# Substitutions in an antibody Fv modelled against a Phnomibacter antibiotic biosynthesis monooxygenase

Target, antibiotic biosynthesis monooxygenase from Phnomibacter (possibly a single domain): MQPLTRVVKLTLMPEHIEAFRQIFQEHKQHIAAFEGCLELNAYQDNQEPHVFFTISRWSHTQALDNYRYSEFFKLLWSRVKPMFAAKAVAHSMTVV

Starting Fv, numbered sequentially along each chain: VH: DVQLQESGPSLVKPSQTLSLTCSVTGDSIEDHKWSWIRKFPGNRLEYMGYVGGNGSTNYNPSLKSRISITRDTSKNQYYLDLNSVTTEDTATYYCANSGFSYWGQGTLVTVSA VL: DIVLTQSPATLSVTPGNSVSLSCRASQSVIVLLHWYQQKSHESPRLLIKFASELNSGIPSRFSGSGSGTDFTLSINSVETEDFGMYFCQQKYSTNRTFGGGTKLEIK

In silico complex, binder last:
């Protein structure tokens, strides 16, 4: 099985920046507890503070899919999606 | 495919250290979190803690002063040390992955003089 | 610590009938509630993940529902191999806790 990196760019409405930080801090440990989650962090763009990136590493594709299609993810996404000013952009990538 | 197996003494005297080994086959322990759970007489389950990547640990607060969970990736094993045991530590001890989807068969440890 | 209260403590059922087991959390765990079966002399077996997701290899007669503080495990048409202990467990807090269990026994 080959590890992969998942990057998600989130563009928030400015009034939701702090709420997003709180939601991520609340749930970071819950996402990281999924079997096969190797690393997870969120990053705020230094020039565009309403833009965030989540970067996670997963042991293999099925581990990421187990998270993405979970009832937990559905709940989490329903809370954060209304905060977006643009569609989320995601990439799943393999080290070259 | 992942299999876990506990090993160690079945009898420990009060005030001694209870030491158990979990041997893992079918996957490397290096990048995963690995837990200990115990079941008391009377069917009460208690999460004890885990050890994970880079050696990080998480312990049940009620045990934090006497528990140590460590690992040896070269042997693909992780360990439980519980100091200063009393008869109230008599339980069946299980190793398990962090998702609790794979469990060892369990080993009964009796603490008795 | 998050306390999980399971009821009833013992449930007697005739095979072929259906049952529901309750788990109530002392605070919201959202959907981070899981169910396990443990038969005599066996290790716990994961049945339901995240309140309602059937674990791989678990018969479809098992199902879970609930969110927040109130959760239910349902067994449709209980079979003889289903008798044993059932535990709920939360992963919302870093100190994982288990419920006290429900014993499912033959009536």
């Amino acid at each position: 099985m080959q590890p992969l990196t998942r990057v998600v760019k989130l563009t928030l409405m400015p009034e939701h920046i702090e709420a997003f930080r709180q939601i991520f801090q609340e749930h970071k440990q819950h996402i990281a507890a999924f079997e096969g989650c190797l690393e997870l962090n969120a990053y705020q763009d230094n020039q565009e503070p309403h833009v965030f990136f989540t970067i996670s590493r997963w042991s293999h594709t099925q581990a990421l899919d187990n998270y993405r299609y979970s009832e937990f993810f559905k709940l989490l996404w329903s809370r954060v999606k209304p905060m977006f000013a643009a569609k989320a952009v995601a990439h799943s990538m393999t080290v070259v | 495919d992942v299999q876990l197996q506990e090993s160690g003494p079945s009898l420990v005297k009060p005030s001694q250290t209870l030491s158990l080994t979990c041997s893992v086959t079918g996957d490397s322990i290096e990048d995963h979190k690995w837990s200990w759970i115990r079941k008391f007489p009377g069917n009460r389950l208690e999460y004890m803690g885990y050890v994970g990547g880079n050696g990080s640990t998480n312990y049940n607060p009620s045990l934090k002063s006497r528990i140590s969970i460590t690992r040896d990736t070269s042997k693909n094993q992780y360990y439980l040390d519980l100091n200063s045991v009393t008869t109230e530590d008599t339980a069946t001890y299980y190793c398990a992955n962090s998702g609790f989807s794979y469990w060892g068969q369990g080993t009964l440890v009796t603490v008795s003089a | 610590d998050i306390v999980l209260t399971q009821s009833p403590a013992t449930l007697s059922v005739t095979p072929g009938n259906s049952v529901s087991l309750s788990c109530r959390a002392s605070q919201s765990v959202i959907v981070l509630l899981h169910w396990y079966q443990q038969k005599s002399h066996e290790s716990p077996r994961l049945l339901i993940k995240f309140a309602s997701e059937l674990n791989s290899g678990i018969p479809s007669r098992f199902s879970g529902s609930g969110s927040g503080t109130d959760f239910t495990l349902s067994i449709n048409s209980v079979e003889t191999e289903d008798f044993g202990m059932y535990f709920c467990q939360q992963k919302y807090s870093t100190n994982r806790t288990f419920g006290g269990g429900t014993k499912l026994e033959i009536k």

All structures and changes in binding were computed, not determined experimentally.

## Step 1. VL V31D and L32Y

In CDR-L1, Val31 lay against target Glu71, Phe72 and Leu75, and Leu32 against target His30 and Phe72. Substituting both reduced predicted binding, and the parent sequence was kept. The variant could not be placed reliably. Aspartate may have been ill suited to a hydrophobic patch bordered by glutamate, or tyrosine too bulky.

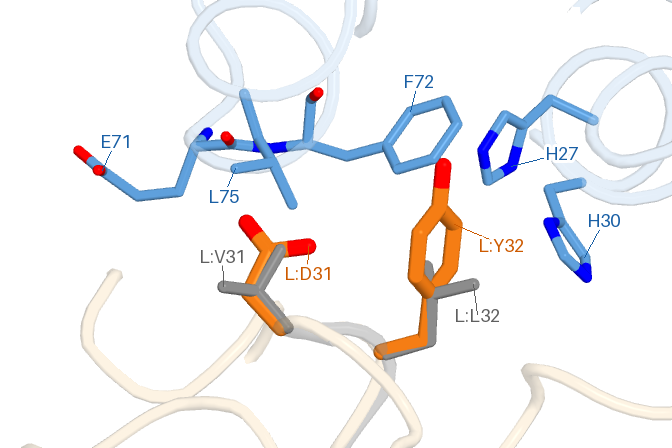
VL V31D and L32Y overlaid on the parent's pose near target His30, Glu71, Phe72 and Leu75, with old side chains gray, new ones orange and target residues blue. The close-ups each come from a single predicted structure, whose polar contacts are dashed; only those that persist from model to model count as bonds in the text.

## Step 2. VH D31N and S98I

Asp31 in CDR-H1 rested on target Leu38, and Ser98 in CDR-H3 hydrogen-bonded to target Glu35. The pair was predicted to stabilize the complex and was carried forward. Asn31 contacted target Ser59, Ile98 packed against target Ala33 and Glu35, and the VL Tyr92 backbone gained a hydrogen bond to target Gln29. Added nonpolar contact, one fewer negative charge near an acidic loop, or both may have helped.

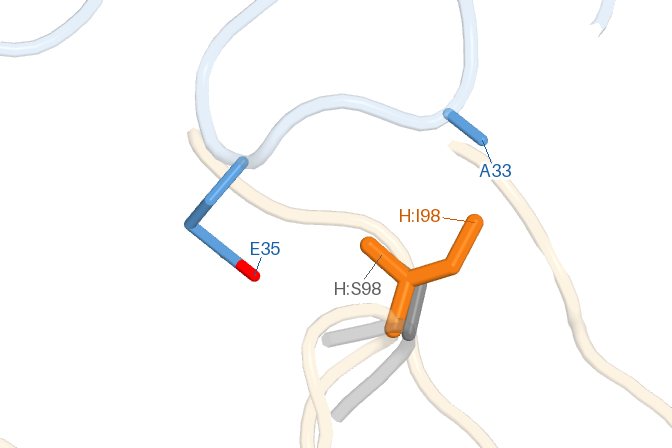
VH S98I beside target Ala33 and Glu35.

## Step 3. VL I30F, L32T and R96L

Ile30 contacted target Phe72 and Leu75, Leu32 met target His30 and Phe72, and Arg96 in CDR-L3 grazed target Gln29 and Ala33. Predicted binding fell sharply, and the variant was discarded. No dependable binding mode emerged. Threonine may have covered Phe72 less well than leucine, but the three effects could not be separated.

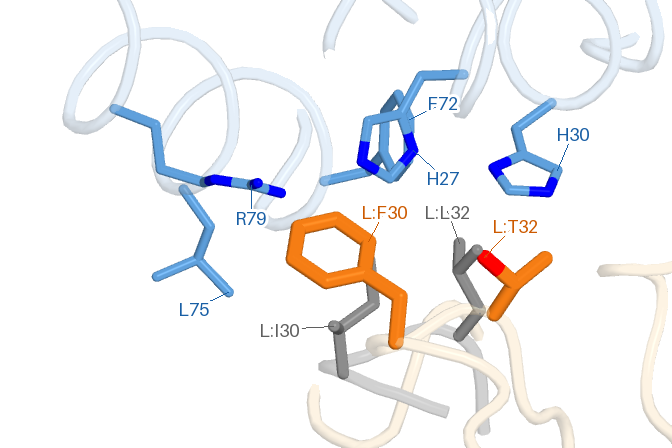
VL I30F and L32T near target His30, Phe72 and Leu75.

## Step 4. VL F50W

Phe50 in CDR-L2 packed against target Phe34, Ser70 and Phe72. Tryptophan was predicted to destabilize the complex and was not retained. It kept both aromatic partners but lost Ser70, while VH Ile98 lost its packing on target Glu35. The larger ring may have fitted poorly among these neighbours.

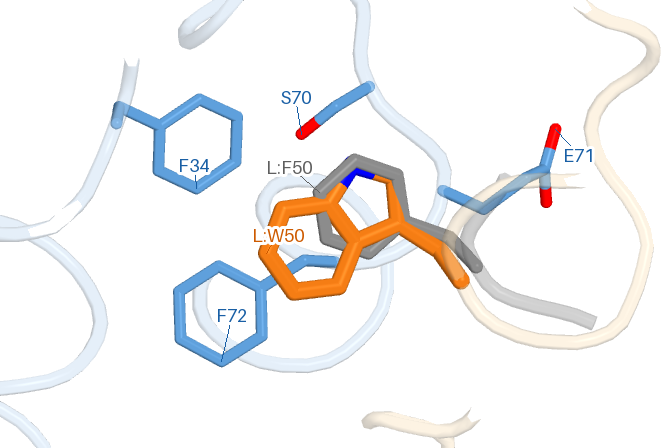
VL F50W with target Phe34, Ser70 and Phe72.

## Step 5. VL L32Y and Y92H

Leu32 sat against target His30 and Phe72. Tyr92 in CDR-L3 hydrogen-bonded to target Glu26, packed on His30, and bonded through its backbone to Gln29 and His30. Predicted binding was greatly reduced, so the parent sequence stood. The variant's position was uncertain. The shorter histidine might not have reached Glu26, and Tyr32 might have crowded its site.

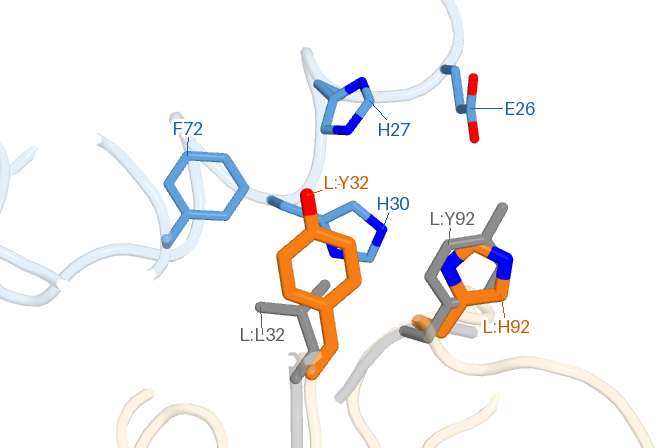
VL Y92H and L32Y near target Glu26, His30 and Phe72.

## Step 6. VH H32D with VL V31I and F50W

VH His32 hydrogen-bonded to and packed on target Glu35. VL Val31 now touched target Phe72, and VL Phe50 met target Phe34, Ser70 and Phe72. Together the substitutions improved predicted binding, giving a new parent sequence.

Asp32 bonded to the target Gly36 backbone, despite lying near the like charge of Glu35. Ile31 packed on target Glu71 and Leu75, and Trp50 on Phe34, Glu71 and Phe72. VH Ser101 gained a hydrogen bond to Glu35, and VL Lys91 one to the target Ala33 backbone, although VH Gly99 lost its backbone bond to Glu35. Because F50W alone had been unfavorable, the gain probably arose from its companions or from the combined fit.

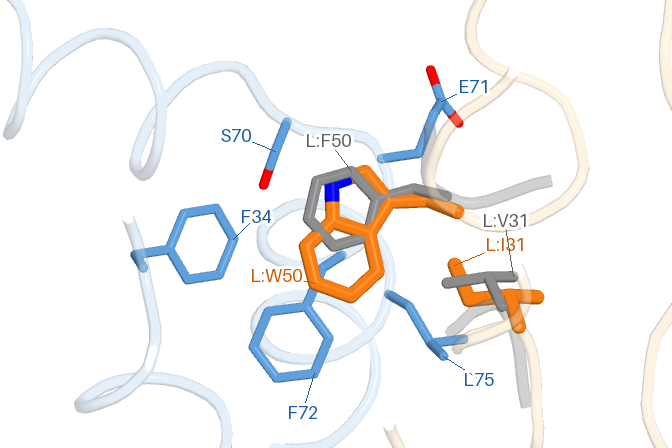
VL F50W and V31I with target Phe34, Glu71, Phe72 and Leu75.

## Step 7. VH I98S and VL K91R

VH Ile98 packed on target Ala33 and Glu35, and VL Lys91 hydrogen-bonded to the Ala33 backbone. Predicted binding was essentially unchanged, and the parent sequence was kept. Both new side chains only brushed the target, and VH Asp32 lost its bond to target Gly36. VL Ile30 gained packing on target Leu75, but the contacts did not clearly explain why the losses were tolerated.

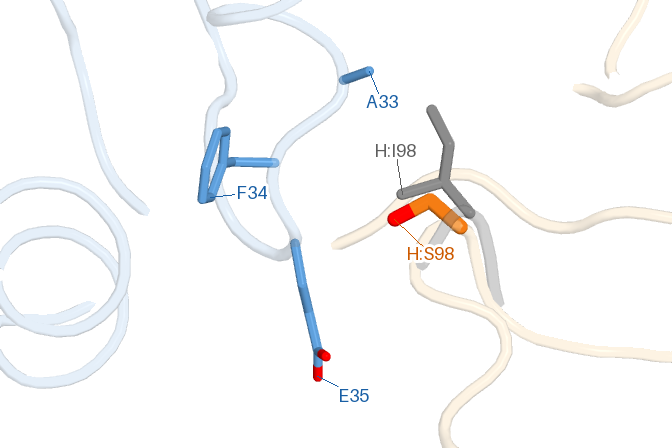
VH I98S beside target Ala33, Phe34 and Glu35.

## Step 8. VH I98S and VL W50F

VH Ile98 lay on target Ala33 and Glu35, and VL Trp50 on target Phe34, Glu71 and Phe72. Restoring both starting residues was predicted to destabilize the complex strongly, and neither was kept. Ser98 made only marginal contact, and Phe50 did not pack on Glu71. The bonds from VH Asp32 to target Gly36 and from VL Lys91 to Ala33 disappeared. Shrinking both side chains may have loosened the whole interface.

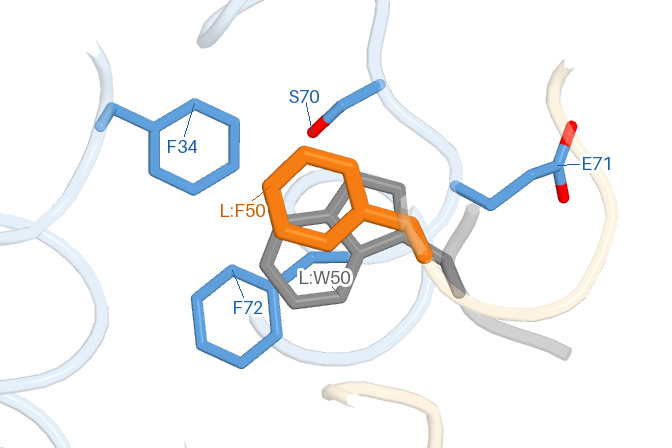
VL W50F with target Phe34, Glu71 and Phe72.

## Step 9. VH D32Y and VL L32S

VH Asp32 lay against target Glu35 and bonded to the Gly36 backbone, while VL Leu32 covered target His30 and Phe72. A large drop in predicted binding followed, leaving the parent sequence in place. No credible pose was found. Tyrosine may have been too large beside the target loop, and serine too small and polar to replace leucine.

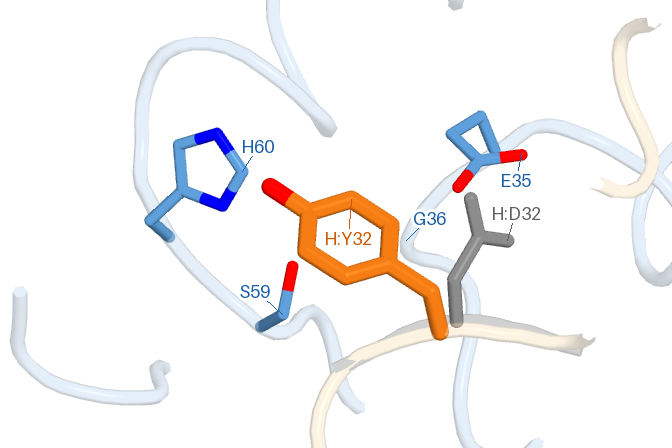
VH D32Y near target Glu35 and Gly36.

## Step 10. VH S101N with VL W50R and S52K

VH Ser101 hydrogen-bonded to target Glu35, VL Trp50 packed on target Phe34, Glu71 and Phe72, and VL Ser52 skimmed Glu71. Predicted binding was reduced, and the variant was set aside. Asn101 preserved the bond and Lys52 packed on Glu71, but Arg50 retained only Phe34. VH Asp32 and Asn97 lost their hydrogen bonds to target Gly36 and Glu35, respectively. Neither new positive charge formed a salt bridge, which might have offset the lost aromatic packing.

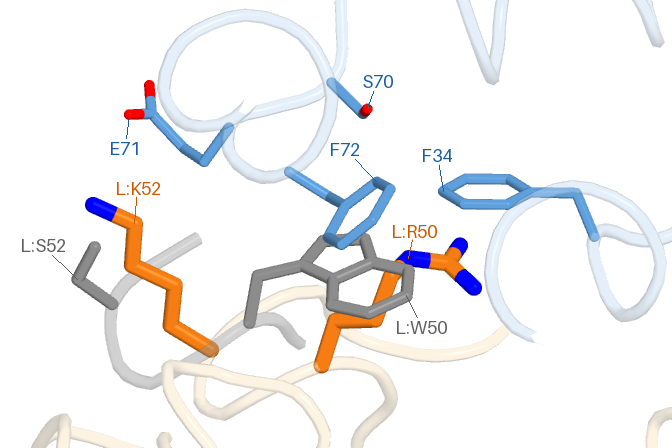
VL W50R and S52K with target Phe34, Glu71 and Phe72.

## Step 11. VH N97D and VL I30L

VH Asn97 hydrogen-bonded to target Glu35, and VL Ile30 lightly touched target Glu26, His27 and Leu75. The pair was predicted to destabilize the complex and was dropped. Leu30 packed on Leu75, but Asp97 put another negative charge beside Glu35. Hydrogen bonds from VH Asp32, VH Ser101 and VL Lys91 were lost, suggesting that repulsion disturbed the fit along this target loop.

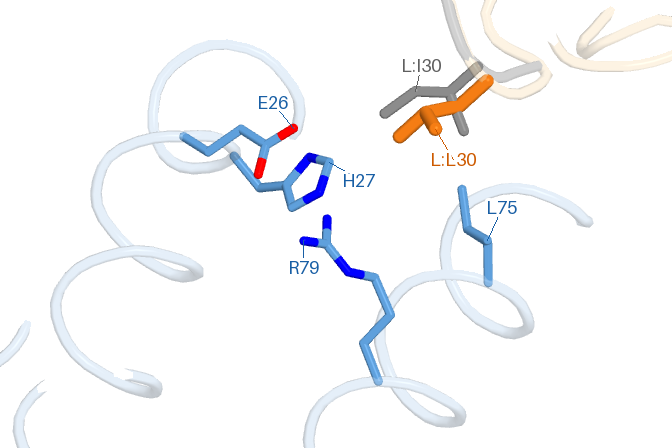
VL I30L near target Glu26, His27 and Leu75.

## Step 12. VH F100L and VL K91R

VH Phe100 in CDR-H3 had no persistent target contact, and VL Lys91 bonded to the target Ala33 backbone. Predicted binding improved, and both substitutions entered the parent sequence. Leu100 likewise made no lasting contact, and Arg91 only grazed target His30 and Ala33. These contacts did not account for the gain, though an indirect effect on loop shape was possible.

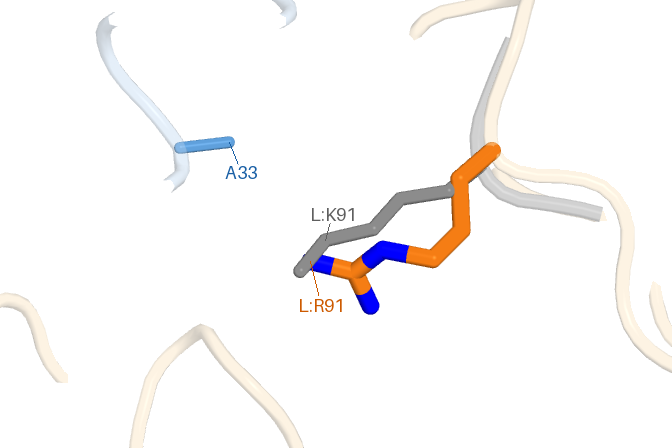
VL K91R beside target Ala33.

## Step 13. VL S93D

Ser93 in CDR-L3 did not consistently contact the target. Aspartate left predicted binding about the same and was not adopted. It just brushed target Gln29, so the position was probably too peripheral for this change to matter.

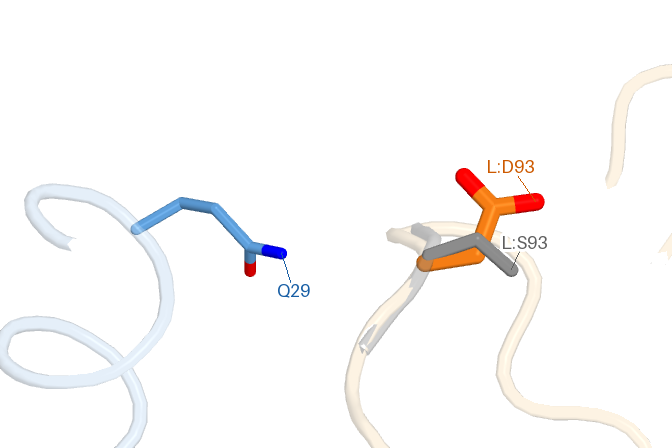
VL S93D beside target Gln29.

## Step 14. VH N54R and I98S

Asn54 in CDR-H2 had no sustained target contact, and Ile98 packed on target Ala33. The combination was predicted to destabilize the complex markedly and was rejected. Arg54 formed a salt bridge with target Glu39 but also approached the positive target Arg57. Ser98 scarcely reached Ala33, and VH Asp32 lost its bond to target Gly36. Since I98S had been tolerated in step 7, its cost may have depended on context, or Arg54 may have been responsible.

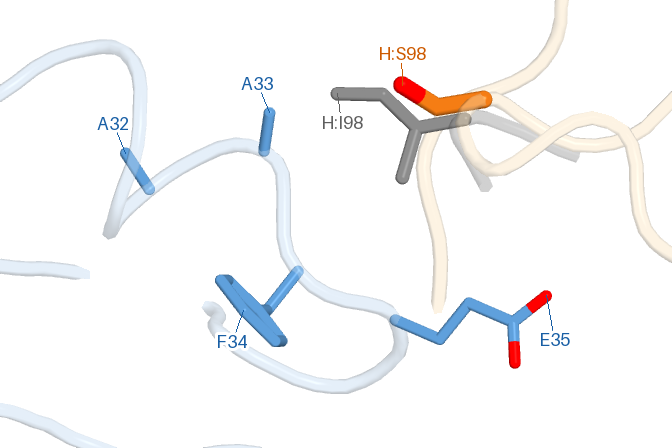
VH I98S near target Ala33 and Glu35.

## Step 15. VL R96W

Arg96 made glancing contact with target Gln29 and Ala33. This single substitution improved predicted binding and was carried forward. Trp96 packed on Ala33, and VL Arg91 gained a hydrogen bond to that residue's backbone, although VL Tyr92 lost its backbone bond to Gln29. A broad indole ring probably covered the alanine better than a flexible, charged side chain.

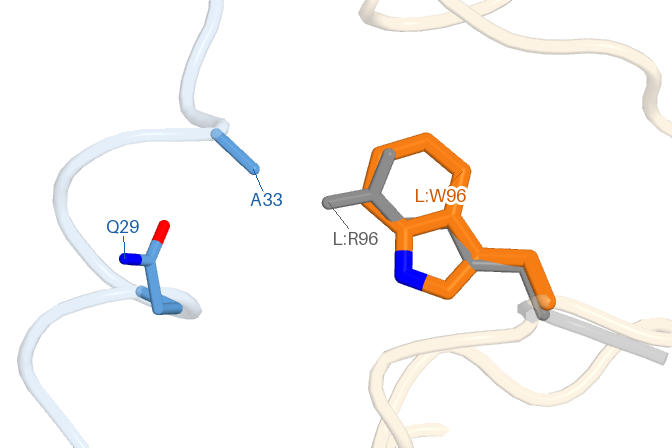
VL R96W with target Gln29 and Ala33.

## Step 16. VH D32H and VL S52Y

VH Asp32 packed on the like-charged target Glu35 and bonded to the Gly36 backbone, while VL Ser52 lay at the edge of target Glu71. Predicted binding declined, and the parent sequence was retained. His32 hydrogen-bonded to Glu35, Tyr52 packed on Glu71, and VH residues 97 to 99 gained contacts with Glu35. However, the Gly36 bond was lost, as were those from VH Ser101 to Glu35 and VL Arg91 to target Ala33. That network may have mattered more than relieving the repulsion.

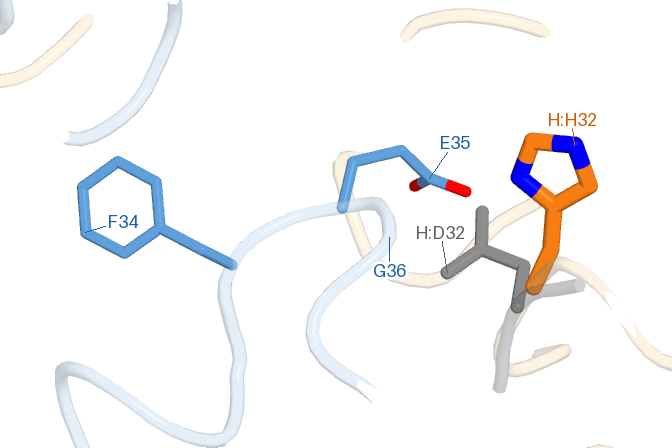
VH D32H beside target Glu35 and Gly36.

## Step 17. VH G99R

Gly99 in CDR-H3 made only faint contact with target Glu35. Arginine greatly reduced predicted binding and was not kept. The complex could not be modelled with confidence. Although its charge complemented Glu35, arginine may have lacked room or disrupted a loop conformation that required glycine.

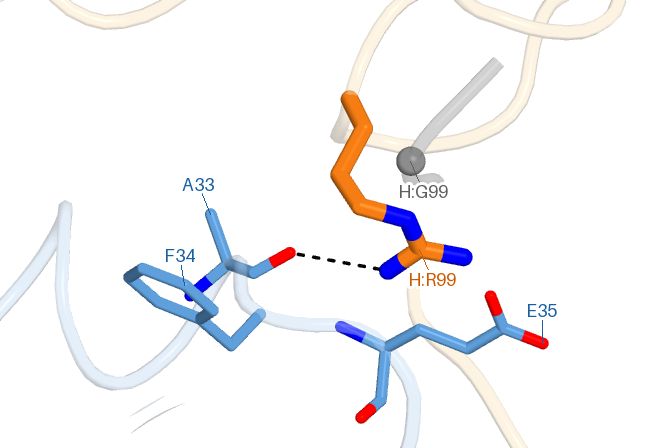
VH G99R near target Ala33, Phe34 and Glu35.

## Final design and the target's preferences

The best design came from step 15 and carried VH D31N, H32D, S98I and F100L with VL V31I, F50W, K91R and R96W. Its interface was modelled confidently, and its predicted binding was far better than that of the starting Fv.

Final sequence: VH: DVQLQESGPSLVKPSQTLSLTCSVTGDSIENDKWSWIRKFPGNRLEYMGYVGGNGSTNYNPSLKSRISITRDTSKNQYYLDLNSVTTEDTATYYCANIGLSYWGQGTLVTVSA VL: DIVLTQSPATLSVTPGNSVSLSCRASQSVIILLHWYQQKSHESPRLLIKWASELNSGIPSRFSGSGSGTDFTLSINSVETEDFGMYFCQQRYSTNWTFGGGTKLEIK

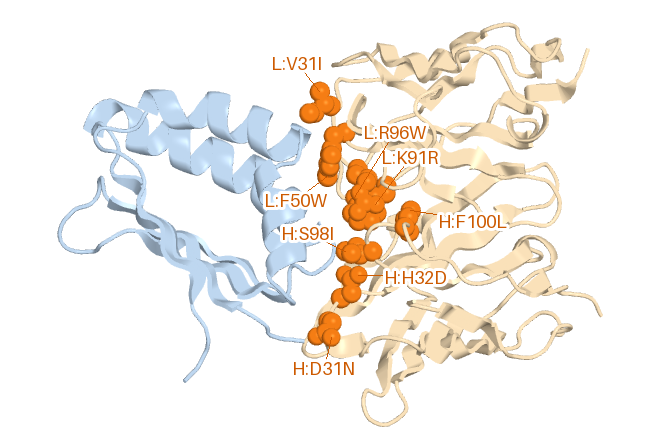
The final complex, with the target pale blue, the Fv pale orange and side chains that differ from the start as orange spheres.

The predictions favored nonpolar cover for target Phe34, Phe72 and Leu75, supplied by aliphatic VL Ile30, Ile31 and Leu32 and aromatic VL Trp50. The tryptophan was favored only in combination with other substitutions. VL Tyr92 suited the neighbouring helix, offering a hydrogen bond to target Glu26 and a ring against His30. Target Ala33 was best covered by large hydrophobic side chains, with VL Trp96 supported directly and VH Ile98 only by combined substitutions.

Around target residues 32 to 36, the predictions favored hydrogen bonds to the backbone, from VH Lys33 to Ala32, VL Arg91 to Ala33 and VH Asp32 to Gly36. A neutral donor such as VH Ser101 suited the side chain of target Glu35.

The clearest substitution to avoid was arginine at VH Gly99. Every variant replacing VL Leu32 was also disfavored, as were those introducing charge at VL positions 31 or 50 or an acid at VH position 97, although each carried other substitutions. A new salt bridge or extra peripheral packing did not secure better predicted binding when the hydrogen bonds to this target loop were lost.